The target is an arsenate reductase from Alphaproteobacteria, or possibly one domain of it: MEYSLIYYPKCSTCVKGLALLHEHGMKPQLINYMTEGLSETQIAQIGRMIGSVRAIIREKTAIEKGVELDQSDDALIAAIVSDLSLLQRPILIKVDEAIVGRPIEAMLALK

The starting binder was a nanobody (VHH) of 125 residues: QVQLVESGGGLVQAGGSLRLSCAASGRTSSLNASGWFRQAPGKEREFVAAILWNIGFTYYADSVKGRFTISRDNAKNTVYLQMNSLKPEDTAVYYCAARTDPTALIRTPEDYDYWGQGTQVTVSS

Residues are numbered sequentially along each chain, without an antibody numbering scheme. The site took in the target's N-terminus, strand residues S4, Q29 to N32 and I93, and the helix and loop residues from T35 to I46. The nanobody's CDR1 met target Q29, its CDR2 lay across I31, L38 and I93, and its CDR3 reached L30 and E36. All structures and effects on binding described here come from calculation, with no experiment behind them.

The first design made the swap I55M in CDR2, where isoleucine rested against target I93. Predicted affinity decreased. The binder could no longer be placed reliably, so its new contacts are unknown. Methionine is hydrophobic too, but a flexible chain may fill this spot less well than a compact, branched one.

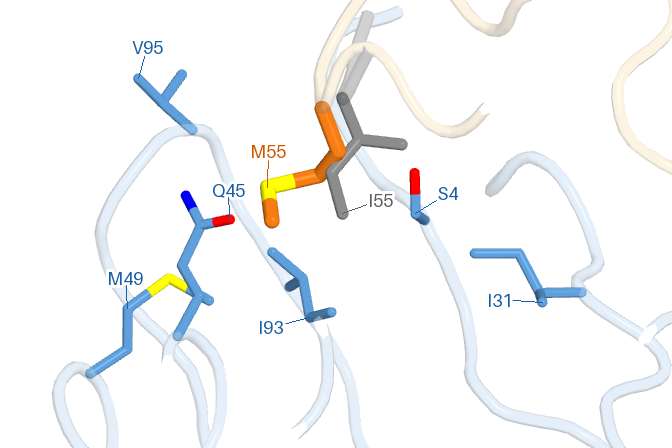
Binder swap I55M near target S4, I31 and I93, with the old side chain gray, the new one orange and target residues blue. Each close-up shows one of several predicted models, with close polar atoms joined by dashes; the text follows the consensus of the predictions, so the two can differ.

Next came P102S in CDR3. The proline lay against target Q29 and shared a backbone hydrogen bond with L30. The modelled interaction got weaker, and the pose became uncertain. Serine could in principle make the same bond, so proline may matter for holding the loop in shape.

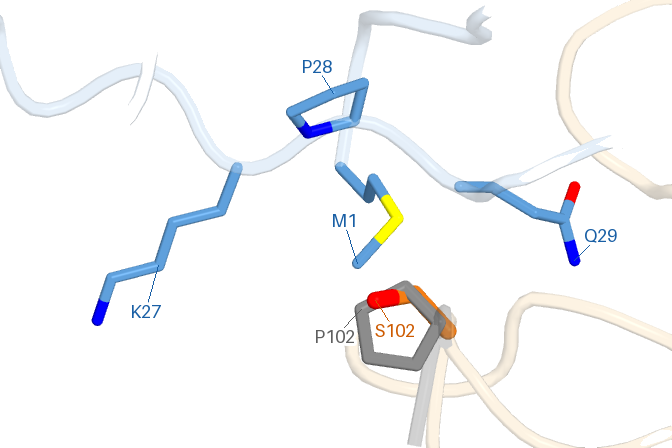
P102S beside target M1, P28 and Q29.

One design combined N32S, L52V and T103S. Binder N32 hydrogen-bonded to target Q29, L52 leaned on Q29 and I31, and T103 touched L30. Predicted affinity fell, with no dependable pose. Each swap shortened a contacting side chain, but their effects cannot be separated.

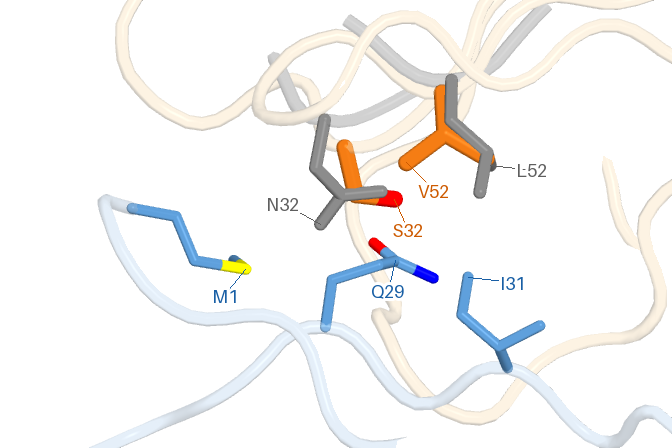
L52V and N32S near target M1, Q29 and I31.

Y59Q replaced a CDR2 tyrosine that lay against target E36. The modelled interaction weakened, and no clear binding geometry emerged. A broad ring probably covers the glutamate's carbon chain better than a slender glutamine can.

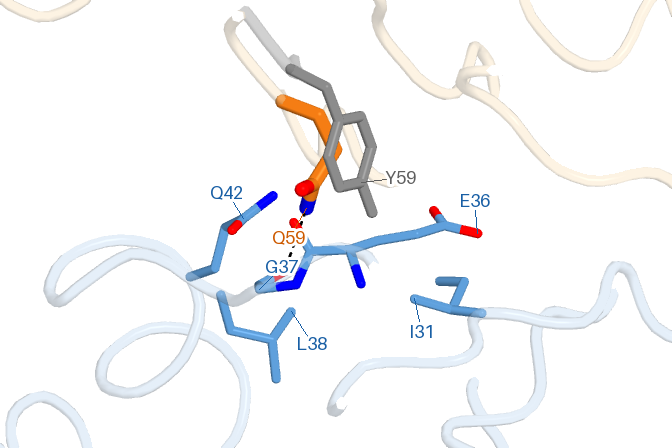
Y59Q with target E36, G37, L38 and Q42.

R99K exchanged one positive residue for another in CDR3, where the arginine only grazed target Q29. Predicted affinity was essentially unchanged. Lysine made no lasting contact, which suggests that little depended on this one. The starting nanobody remained the best design so far.

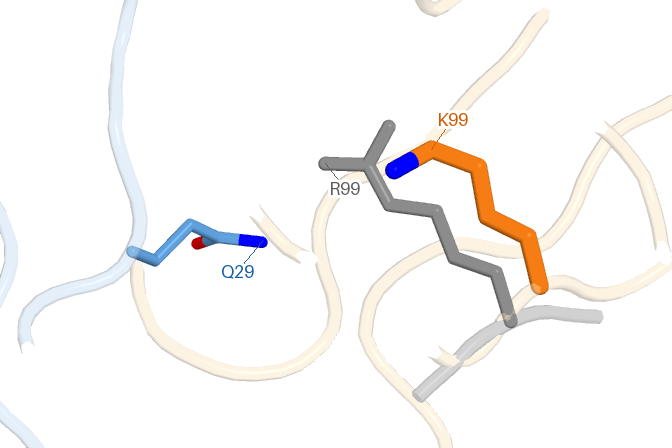
R99K near target Q29.

T28L, I55P and L105Q were tried together. Binder T28 had no regular partner, I55 sat on target I93, and L105 brushed target N32 and E36. Predicted affinity decreased, and the complex could not be modelled with confidence. Proline may have distorted CDR2, though the other swaps could also be responsible.

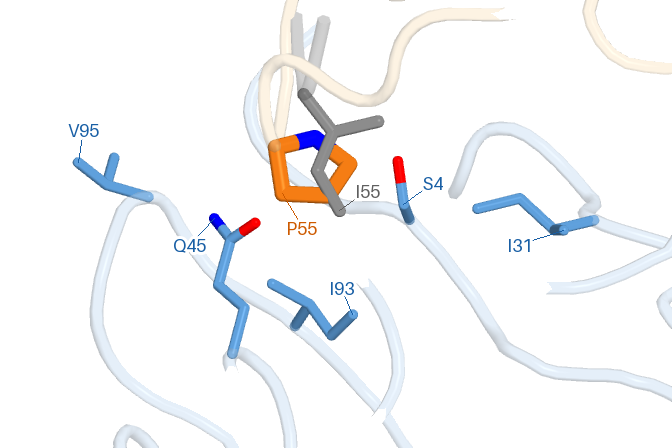
I55P among target S4, I31 and I93.

T103M lengthened the CDR3 residue that touched target L30. The modelled interaction held about steady, and the swap was not kept. Methionine still met L30, while binder I55 lost its contact with I93. The extra hydrophobic length apparently brought no net benefit.

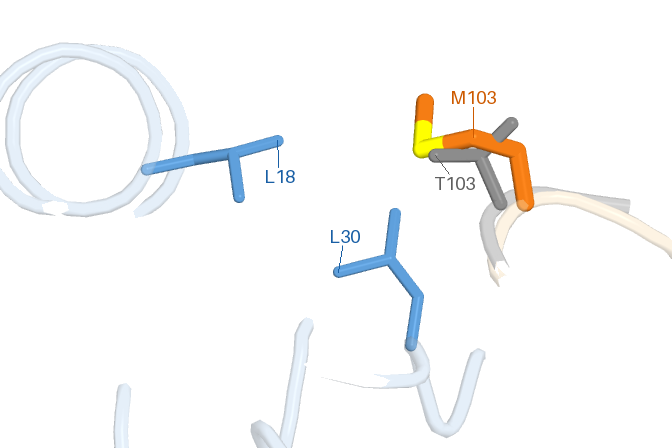
T103M next to target L18 and L30.

P109L changed a CDR3 proline that made no sustained contact with the target. Predicted affinity increased, and this became the best design so far. Leucine made no sustained contact either, so the contacts do not explain the gain. Removing a proline may have let the loop settle differently.

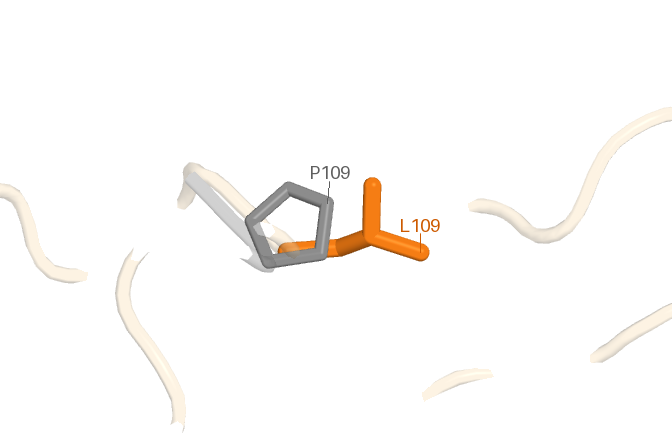
P109L, with no target residue close enough to be drawn.

With L109 carried forward, L52I altered the leucine lying on target Q29 and I31. The modelled interaction got weaker, and the binder's placement was unreliable. Isoleucine is the same size but branches closer to the backbone, which may have fitted poorly in this design.

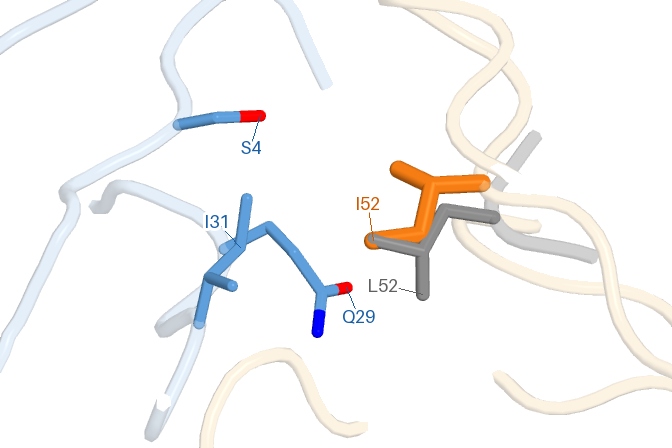
L52I facing target S4, Q29 and I31.

L52I was then paired with L105Q. Binder L52 touched target Q29 and I31, and L105 now rested on target N32 and E36. Predicted affinity dropped, again without a trustworthy pose. Since L52I alone had done likewise, this said little about the glutamine.

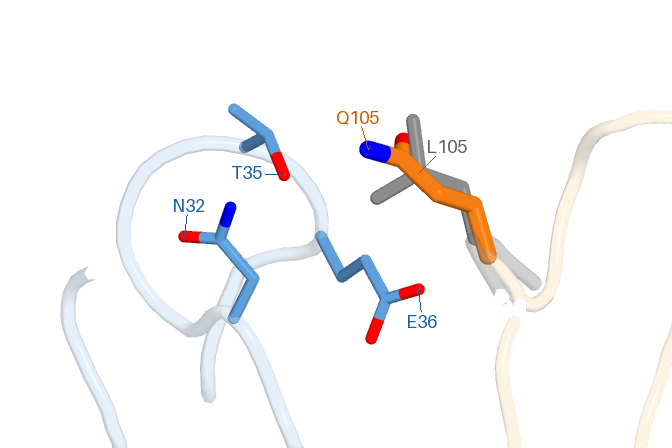
L105Q beside target N32, T35 and E36.

N32G and A104G put glycines into CDR1 and CDR3. Binder N32 had hydrogen-bonded to target Q29 through both backbone and side chain, whereas A104 had no stable contact. The modelled interaction got stronger, and both swaps joined the best design so far. G32 only skimmed target M1 and Q29, and G104 skimmed target N32. Binder P102 traded its packing against Q29 for a hydrogen bond from its backbone to that residue. The glycines may have let the loops reseat, but neither was tested alone.

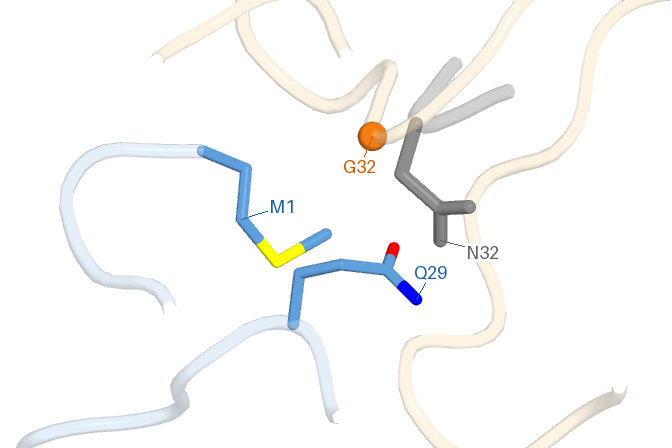
N32G near target M1 and Q29.

L105Q was next made by itself, at a leucine that by now lay across target N32, T35 and E36. Predicted affinity decreased sharply. Glutamine kept only a glancing contact with E36, and hydrogen bonds from the backbones of binder P102 and R107, to Q29 and E36 respectively, disappeared. Polar residues have nonpolar carbon surfaces too, and leucine probably covered these while steadying CDR3.

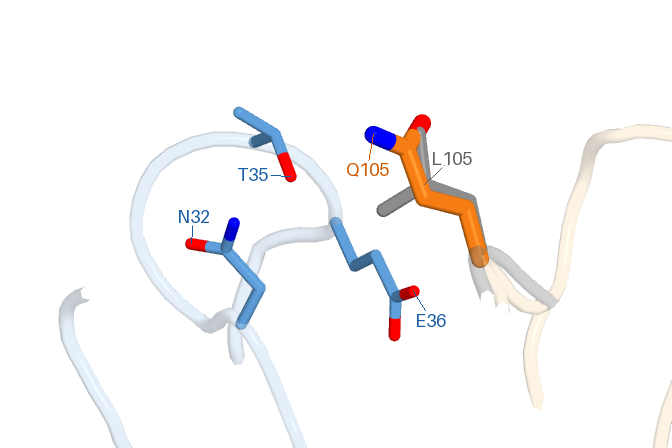
L105Q with target N32, T35 and E36.

Another design joined L52I to T100S. Binder L52 still met target Q29 and I31, and T100 lightly touched M1. Predicted affinity hardly moved, and neither swap was kept. I52 held on to I31 but not Q29, while S100 stayed marginal. The earlier cost of isoleucine thus seems to depend on its surroundings, which now included both glycines and S100.

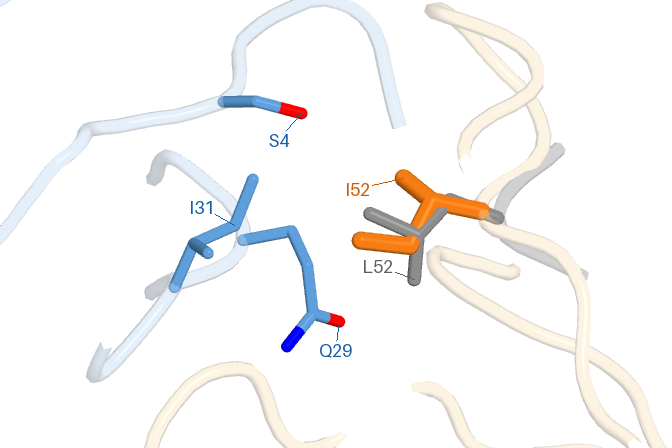
L52I alongside target S4, Q29 and I31.

F57L came with R99Y. The CDR2 phenylalanine nestled among target I31, L38, Q42 and I46, while R99 just reached Q29. The modelled interaction got much weaker, leaving no credible pose. Leucine may have been too small for this largely hydrophobic patch, although a bulky tyrosine at 99 could also have interfered.

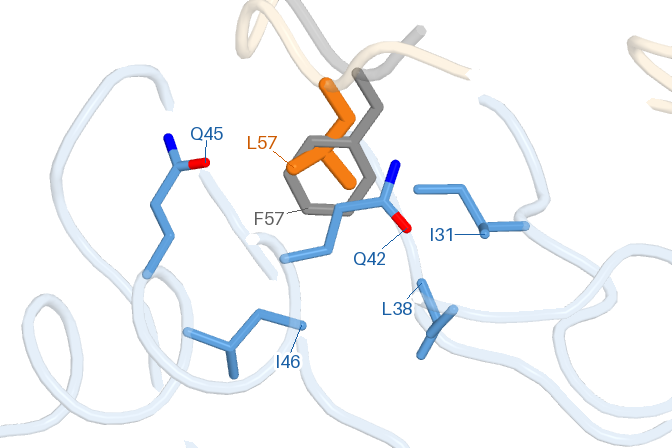
F57L among target I31, L38, Q42 and I46.

L52I, F57T and R107Q formed the next design. Binder L52 touched target Q29 and I31, F57 occupied the same patch as before, and R107 hydrogen-bonded with E36. Predicted affinity fell steeply, and the pose was unresolved. Losing the ring is a plausible cause, as small, polar threonine would cover little of the patch, but R107Q also removed a positive charge near a glutamate.

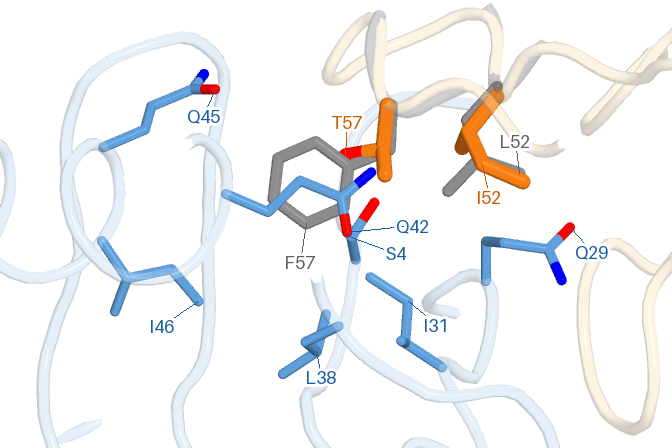
F57T and L52I, laid onto the earlier design's pose, near target Q29, I31, L38 and I46.

S30R, L52Y and N54M were introduced together. Binder S30 grazed target M1, L52 lay on Q29 and I31, and N54 hydrogen-bonded to S4 and the backbone of Y3. Predicted affinity increased greatly, and all three entered the best design so far.

Y52 preserved leucine's contacts and added a hydrogen bond to target E36. M54 gave up the asparagine's bonds and lay against E2, while R30 still only grazed M1. Binder I55 gained contact with I31, and Y59 packed against E36 and bonded to the backbone of G37. In exchange, F57 left I31, T103 left L30, and the backbone of R107 lost its bond to E36. Tyrosine's pairing of a nonpolar ring with a hydroxyl is an appealing explanation, but the credit belongs to the set.

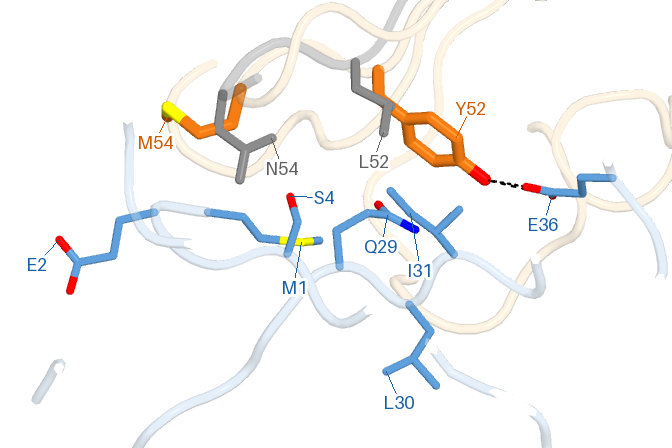
N54M and L52Y with target E2, S4, Q29, I31 and E36.

On this background, F57W and L105F enlarged two hydrophobic residues. Binder F57 touched target L38, Q42 and I46, and L105 touched target N32, T35 and E36. The modelled interaction weakened. Tryptophan additionally reached I6 and I31 and hydrogen-bonded to Q45, and binder Y52 and T103 gained packing on E36 and L30. However, F105 missed E36, and hydrogen bonds from binder S29 to M1, T58 to Q42 and Y59 to G37 were lost. The larger rings may have nudged the binder out of alignment.

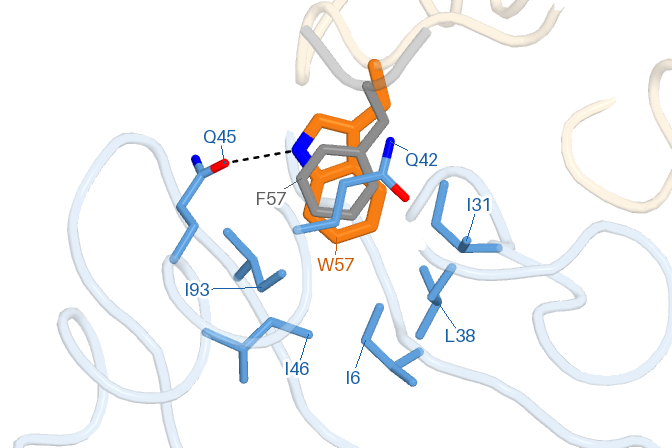
F57W among target I6, I31, L38, Q42, Q45 and I46.

Y59R and R107N moved an arginine from CDR3 to CDR2. Binder Y59 lay on target E36 and bonded to the backbone of G37, while R107 bonded to the backbone of E36. There was a large decrease in predicted affinity. R59 touched E36 and bonded to its backbone, but the G37 bond was gone and N107 made no persistent contact. A positive charge beside the glutamate apparently could not replace the original pair.

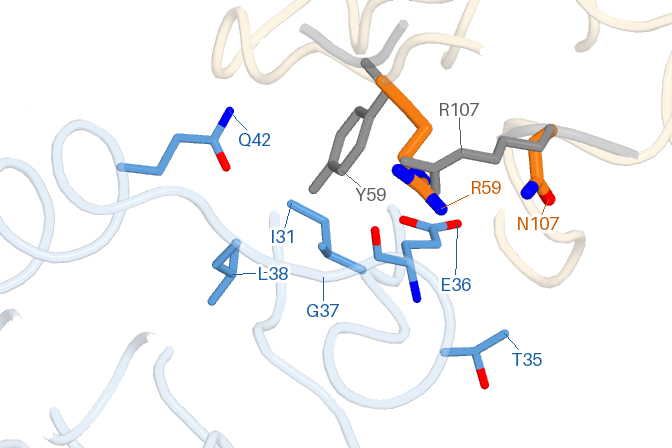
Y59R and R107N around target T35, E36 and G37.

R30D, G32N and M54N introduced an acid and restored two original asparagines. Binder R30 brushed target M1, G32 brushed M1 and Q29, and M54 rested on E2. Predicted affinity decreased. D30 had no steady partner, N32 packed against Q29, and N54 bonded to S4 and the backbones of M1 and Y3. Binder F57 regained I31, but S29 lost its backbone bond with M1. Hydrogen bonds must compete with water, so the new ones may have been worth less than what they displaced.

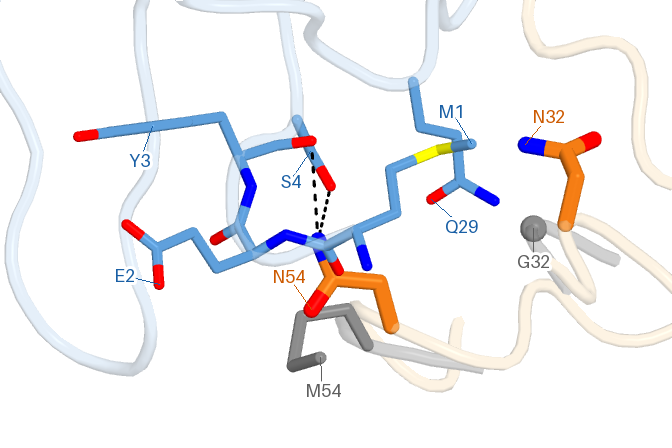
M54N and G32N near target M1, E2, Y3, S4 and Q29.

The best design overall carried S30R, N32G, L52Y, N54M, A104G and P109L. Its interface was modelled with confidence, and its predicted affinity was far higher than at the start.

Its sequence was: QVQLVESGGGLVQAGGSLRLSCAASGRTSRLGASGWFRQAPGKEREFVAAIYWMIGFTYYADSVKGRFTISRDNAKNTVYLQMNSLKPEDTAVYYCAARTDPTGLIRTLEDYDYWGQGTQVTVSS

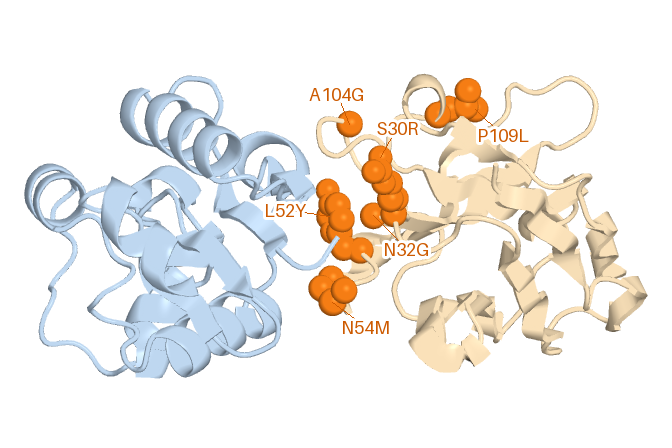
The final complex, with the target pale blue, the binder pale orange and side chains that differ from the start as orange spheres.

For this target, the predictions favor a CDR2 that covers the hydrophobic surface: isoleucine at binder position 55 against target I31 and I93, and phenylalanine at 57 against L38 and I46. They favor surrounding target E36 with tyrosines at 52 and 59, leucine at 105, isoleucine at 106 and arginine at 107, so that packing and hydrogen bonds work together. Proline at 102 appears to support the backbone pairing with target L30. Glycines at 32 and 104, arginine at 30 and methionine at 54 were favored only within groups, and leucine at 109 helped without a visible contact.

The clearest swaps to avoid are glutamine at 105 or 59, serine at 102 and methionine at 55. Designs with a smaller or larger residue at 57 also had lower predicted affinity, though always alongside other swaps. Throughout, the predictions favor side chains that fit while preserving the binder's hydrogen bonds to the target's backbone, and extra bulk or extra contacts did not guarantee a gain.